Biochemist: Which surface of the target does this antibody Fv cover?

Structural biologist: The target is a helix-turn-helix transcriptional regulator from Lactobacillaceae. The Fv covers helices and loops in its C-terminal half, where a hydrophobic patch lies among polar and charged residues. All structures and outcomes here come from computation, with nothing measured experimentally.

Biochemist: The target sequence is: MDRRPAYSGLKGWMVANKVSQGKVAKILGTTANVVNKKLNGTGSDFRLSEARELHNELGTPMAYFFEISVPLKEQKEKVGE

The starting Fv is: VH: QVQLQESGPGLVKPSETLSLTCTVSGFSISDYYWHWVRQAPGKGLEWLGVIDHDGDTLYNTPFTSRLTISVDTSKNQFSLKLSSVTAADTAVYYCARGYYLYFDHWGQGTLVTVSS VL: EIVLTQSPDFQSVTPKEKVTITCRASQSSISPLHWYQQKPDQSPKLLIKHTNQLESGIPSRFSGSGSGTDFTLTINSLEAEDAATYYCQQFDDSHFTFGQGTKLEIK

Binder residues take HC or LC for heavy or light chain, and numbering runs sequentially along each chain. What does HC D54S, in CDR-H2, do?

Structural biologist: Computed binding goes up sharply, and this becomes the working design. Serine rests against target R47, as aspartate does. Elsewhere, HC Y100 gains contact with target F66 and a backbone hydrogen bond to target S69. The local contacts don't explain the gain, though a small neutral residue may sit more comfortably between the acidic HC D52 and D56.

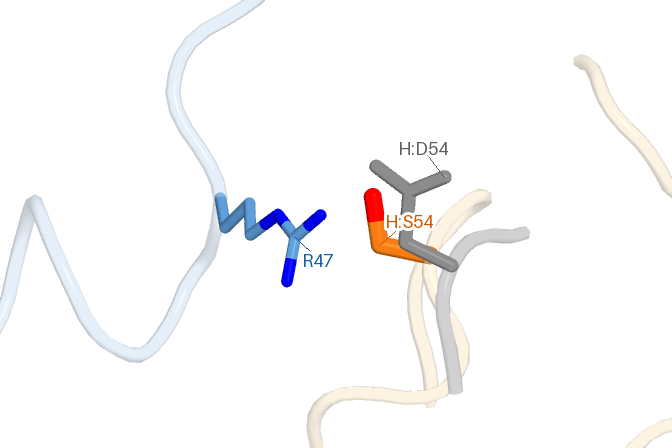
HC D54S beside target R47, with the old binder laid onto the new pose, the old side chain gray, the new one orange and the target's residues blue. These views use one predicted model apiece and draw its polar contacts as dashes; some don't hold up in repeat predictions, and the text doesn't count them.

Biochemist: What about HC S54M/D104F?

Structural biologist: That design is a poorer predicted binder. Methionine still meets target R47 and adds a backbone hydrogen bond to it. In CDR-H3, however, HC D104 gives up its salt bridge to target K78, and phenylalanine finds no lasting partner. Hydrogen bonds to target E74 and S69 also disappear. Either mutation could be responsible.

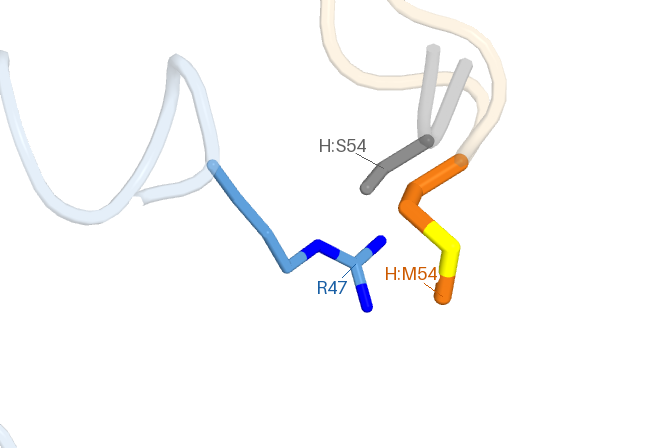
HC S54M beside target R47.

Biochemist: And HC D52M/LC D93L?

Structural biologist: Computed binding goes down a long way. HC D52, in CDR-H2, hydrogen-bonds to the backbone of target L48, while LC D93, in CDR-L3, does so at target M62 and A63. Methionine still touches target L48 and leucine touches target H55, but neither replaces those bonds. Their separate costs are unknown.

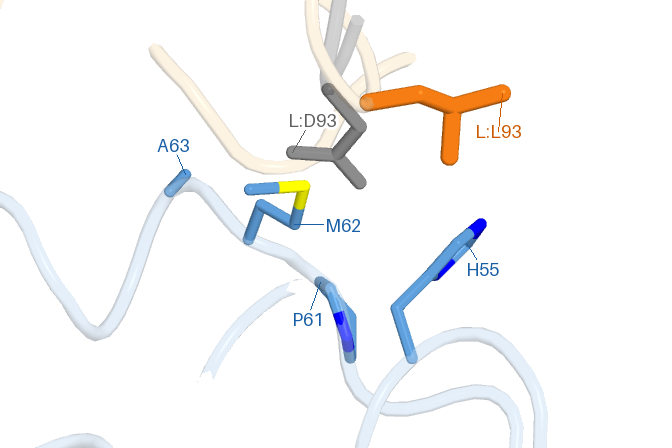
LC D93L with target H55, P61, M62 and A63.

Biochemist: How does HC D56I fare?

Structural biologist: It is a far poorer predicted binder. This CDR-H2 aspartate lies against target R47 and L48 and hydrogen-bonds to the backbone and side chain of target S49. An isoleucine side chain cannot make such bonds, which may be the cause, but the variant cannot be placed reliably on the target.

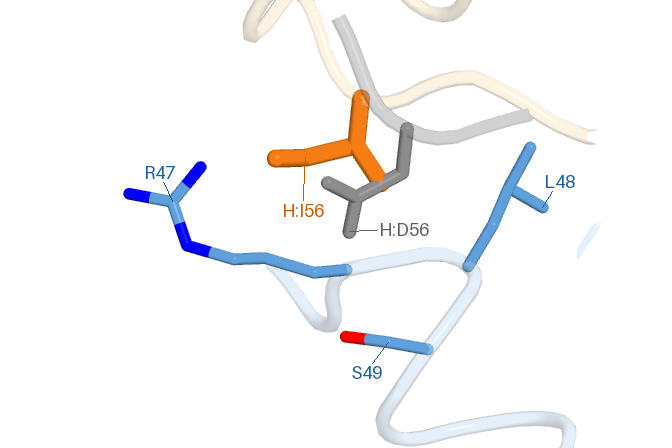
HC D56I with target R47, L48 and S49.

Biochemist: What happens with LC F96E, in CDR-L3?

Structural biologist: Computed binding falls steeply. In the working design, the ring of LC F96 meets target F66. The variant has no trustworthy modelled position, so I can only infer that a charge is unwelcome against this hydrophobic patch.

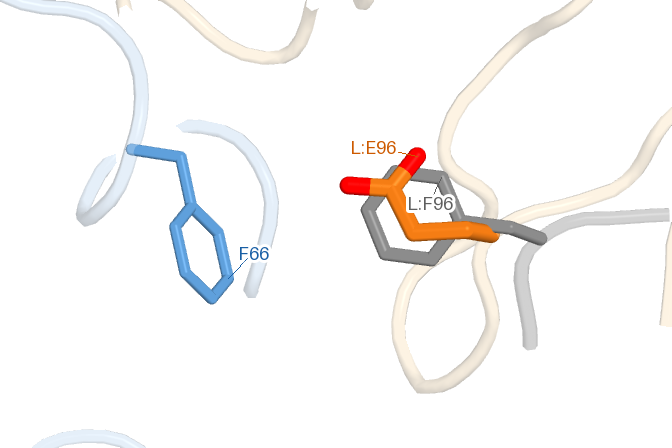
LC F96E beside target F66.

Biochemist: And HC Y100E, in CDR-H3?

Structural biologist: This is a better predicted binder, so the mutation joins HC D54S in the working design. Tyrosine lies against target F66 and E67, with a backbone hydrogen bond to target S69. Glutamate only grazes those residues and target Q75. HC D56 gains packing against target S49, while LC E55 comes near the similarly charged target E81. These contacts don't readily explain the improvement.

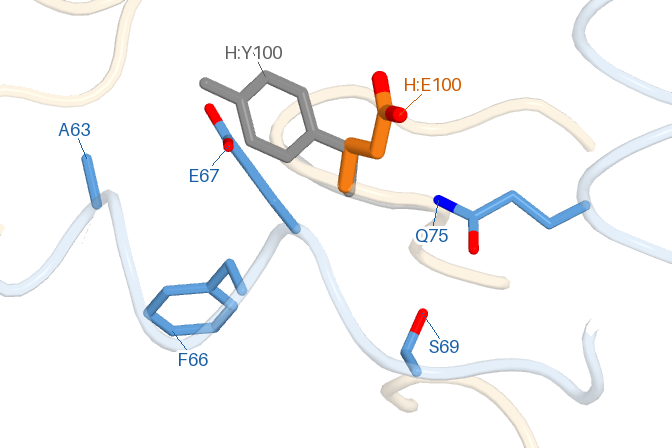
HC Y100E with target A63, F66, E67, S69 and Q75.

Biochemist: What does HC D52W/LC D93T give?

Structural biologist: A much poorer predicted binder. Both aspartates that bond to the target backbone, at L48 and at M62 and A63, are removed again. Tryptophan may be too bulky for its site, but with paired mutations and no dependable pose, I cannot assign the blame.

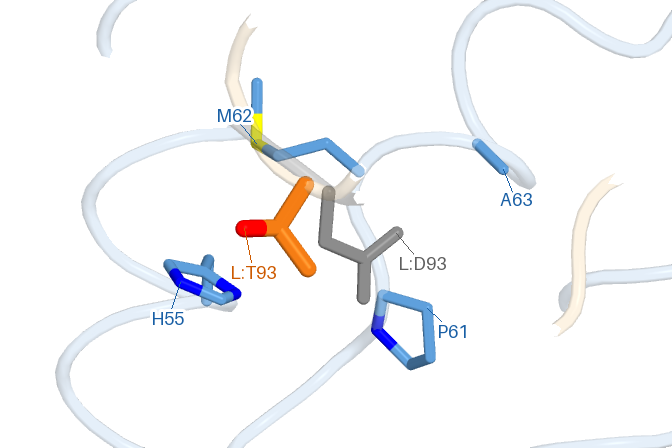
LC D93T with target H55, P61, M62 and A63.

Biochemist: How about HC F27R/LC D93Y?

Structural biologist: Computed binding goes up greatly, and both mutations enter the working design. In CDR-H1, HC F27 simply touches target E74. Arginine forms salt bridges with target E74 and E81 and hydrogen-bonds to the backbone of target E77, a natural match for this acidic stretch.

LC Y93 trades the aspartate's hydrogen bonds for a backbone-to-backbone bond with target M62, and lies against target H55 as well as P61. Elsewhere, HC R97 gains a salt bridge to target E81, and HC Y99 a hydrogen bond to target Q75. Neither mutation can be credited alone.

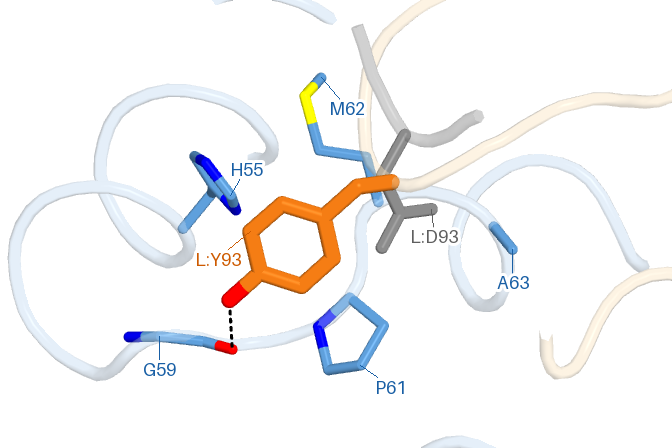
LC D93Y with target H55, G59, P61, M62 and A63.

Biochemist: What is the effect of HC Y99E, in CDR-H3?

Structural biologist: Predicted binding drops heavily. Tyrosine spreads across target S69, V70 and K78 and hydrogen-bonds to target Q75. Glutamate keeps only target K78, now with a salt bridge, and binder contacts with target E77 and S69 are lost elsewhere. The new charge pair apparently cannot replace the ring's broad coverage.

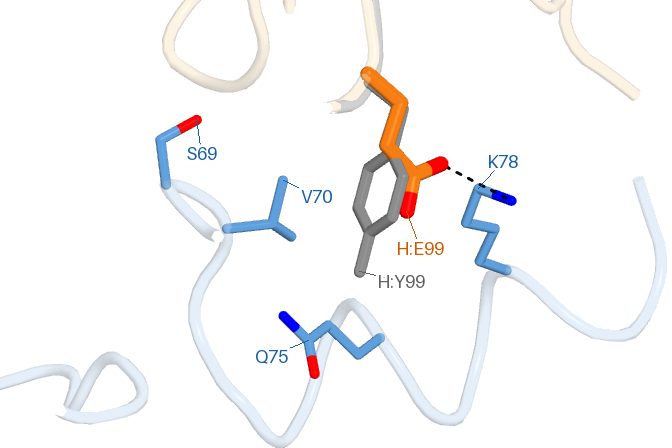
HC Y99E with target S69, V70, Q75 and K78.

Biochemist: And HC S54W?

Structural biologist: It makes a poorer predicted binder. In the current working design, serine hydrogen-bonds to target R47 through both backbone and side chain. Tryptophan keeps the packing and the backbone bond but loses the hydroxyl's bond, and HC Y99 loses its bond to target Q75. That fits a preference for a small, neutral, polar residue here.

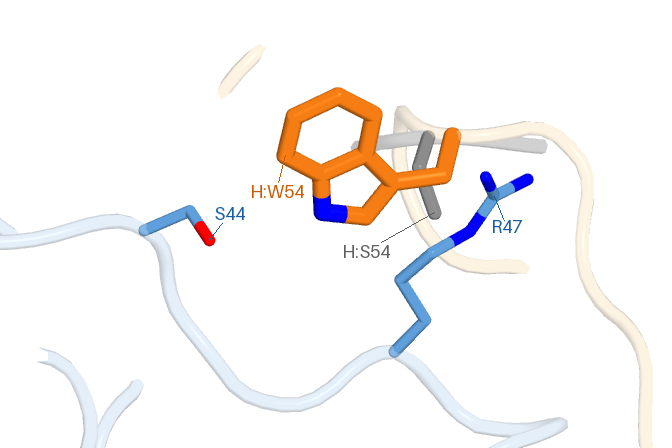
HC S54W with target S44 and R47.

Biochemist: What about LC S56G, in CDR-L2?

Structural biologist: Computed binding is essentially unchanged. Neither serine nor glycine engages the target consistently, which probably explains the indifference. The working design keeps serine.

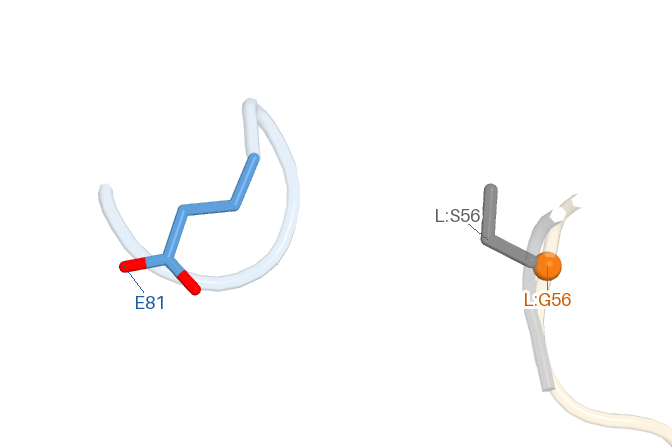
LC S56G with target E81.

Biochemist: How does HC L58Y, in CDR-H2, turn out?

Structural biologist: Computed binding goes down. Leucine touches target M62, whereas tyrosine also reaches target R52 and F66. Meanwhile, HC S54 loses its packing and backbone hydrogen bond with target R47. The larger ring may shift the loop, costing more than its extra contacts return.

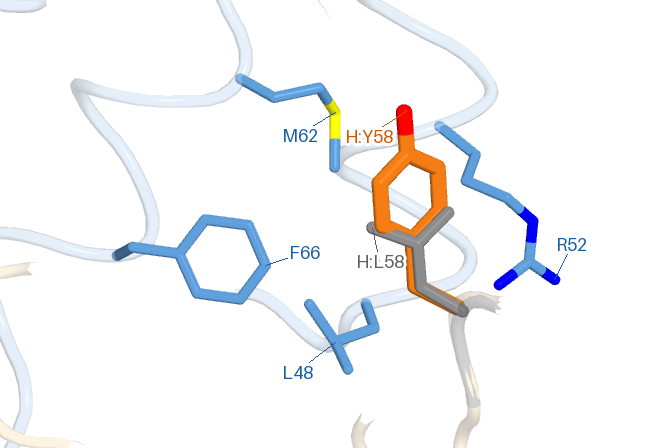
HC L58Y with target L48, R52, M62 and F66.

Biochemist: And HC Y33R/E100G?

Structural biologist: The pair gives a far poorer predicted binder. HC Y33, in CDR-H1, sits against target L48, F66 and S69 and hydrogen-bonds to the backbone of target F65. Arginine keeps all but the S69 contact and adds a salt bridge to target D45. Glycine lacks the backbone bond that HC E100 now makes to target S69, and HC Y32 loses its own bond there. Loosening around target S69 may be the cost, through either mutation.

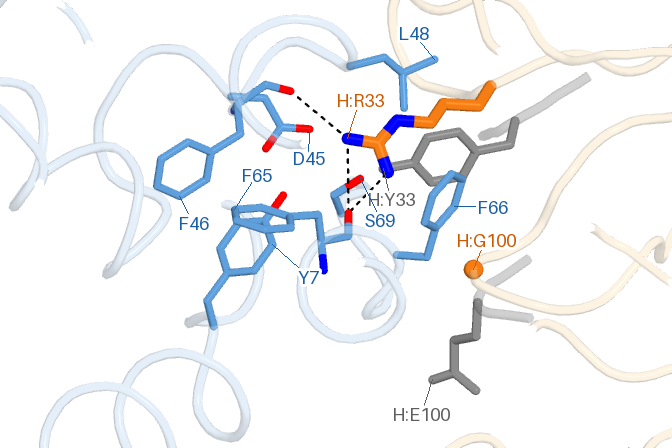
HC Y33R/E100G with target residues including D45, L48, F65, F66 and S69.

Biochemist: What does HC Y32F, in CDR-H1, do?

Structural biologist: Computed binding goes down sharply. Phenylalanine retains the backbone bond with target S69 and the contact with target V70, and it reaches target K78. Without the hydroxyl, though, it neither bonds to nor touches target E74, and HC Y99 slips off target V70. The hydroxyl seems to be an important anchor.

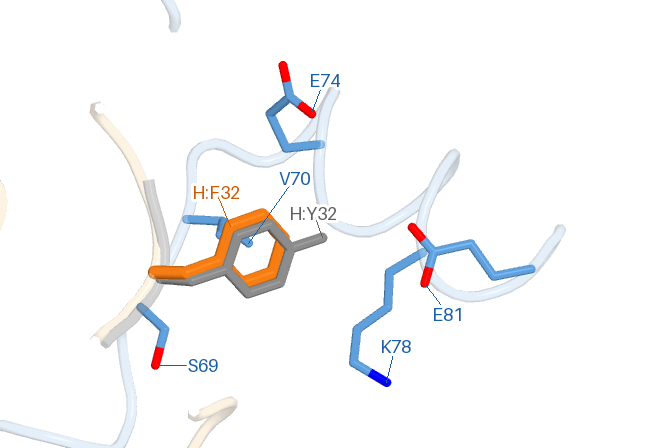
HC Y32F with target S69, V70, E74, K78 and E81.

Biochemist: What about HC D56R?

Structural biologist: That is a much poorer predicted binder. Here aspartate has a salt bridge to target R47 as well as its hydrogen bonds to target S49. Arginine would bring a long, positive side chain toward another arginine. The variant's placement is uncertain, but together with isoleucine it suggests that this site needs a short hydrogen-bond acceptor.

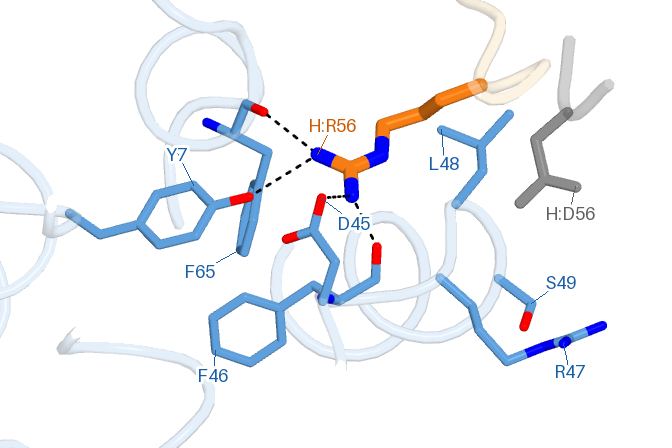
HC D56R with target residues including D45, R47, L48 and S49.

Biochemist: And HC Y33W?

Structural biologist: Predicted binding falls a long way. Tryptophan is still aromatic, but it is wider and lacks the hydroxyl suited to bonding with the backbone of target F65. It may not fit against target L48 and F66 as tyrosine does, although no reliable pose emerges to confirm this.

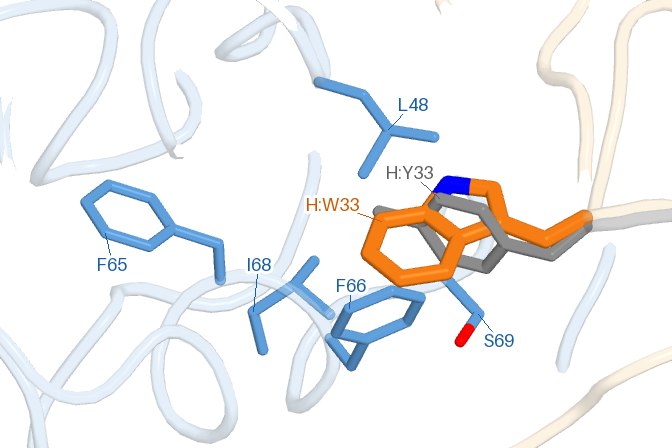
HC Y33W laid onto the earlier design's pose, with target L48, F65, F66, I68 and S69.

Biochemist: How does HC E100G do alone?

Structural biologist: Computed binding goes down steeply. The backbone hydrogen bond to target S69 is lost, and glycine only brushes target F66 and S69. HC R27 also lets go of target E77, and HC D31 of target V70. Both tyrosine and glutamate can support that backbone bond, so glycine may leave the loop too flexible. This mutation could account for the drop with HC Y33R/E100G, leaving the arginine's effect unresolved.

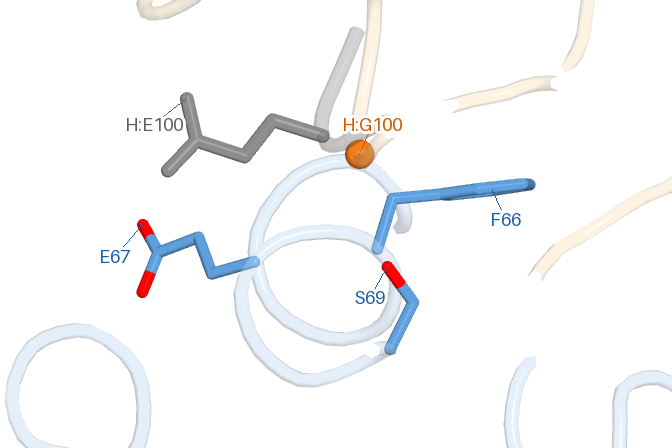
HC E100G with target F66, E67 and S69.

Biochemist: Which design ranks highest overall?

Structural biologist: The one carrying HC F27R/D54S/Y100E and LC D93Y. It is a far better predicted binder than the start, and its interface is modelled with confidence.

Its sequence is: VH: QVQLQESGPGLVKPSETLSLTCTVSGRSISDYYWHWVRQAPGKGLEWLGVIDHSGDTLYNTPFTSRLTISVDTSKNQFSLKLSSVTAADTAVYYCARGYELYFDHWGQGTLVTVSS VL: EIVLTQSPDFQSVTPKEKVTITCRASQSSISPLHWYQQKPDQSPKLLIKHTNQLESGIPSRFSGSGSGTDFTLTINSLEAEDAATYYCQQFDYSHFTFGQGTKLEIK

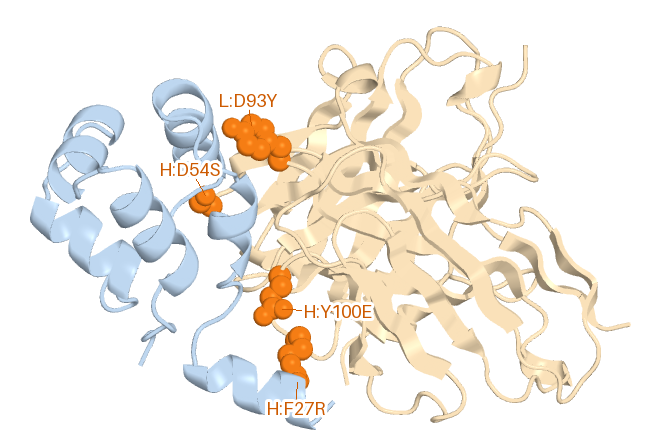
The whole final complex, with the target pale blue, the binder pale orange and the side chains that differ from the start as orange spheres.

Biochemist: So what does this target want from a binder?

Structural biologist: The predictions favor aromatic and aliphatic cover for the hydrophobic patch around target L48, M62, A63 and F66, supplied by HC Y33, HC L101, LC F91 and LC F96. Along target R47 to S49, they favor short polar side chains: aspartate at HC 56, serine at HC 54 and probably aspartate at HC 52.

Toward the target's C terminus, they favor tyrosines at HC 32 and 99, which both pack and hydrogen-bond, and glutamate over tyrosine or glycine at HC 100. Arginine at HC 27, facing target E74 and E81, and tyrosine at LC 93, against target H55 and P61, are supported only as a pair.

They disfavor charge at LC 96, larger rings at HC 33, 54 or 58, and glycine at HC 100. They also warn against giving up the hydrogen bonds to target S49 and E74, or trading a well-seated tyrosine for a salt bridge.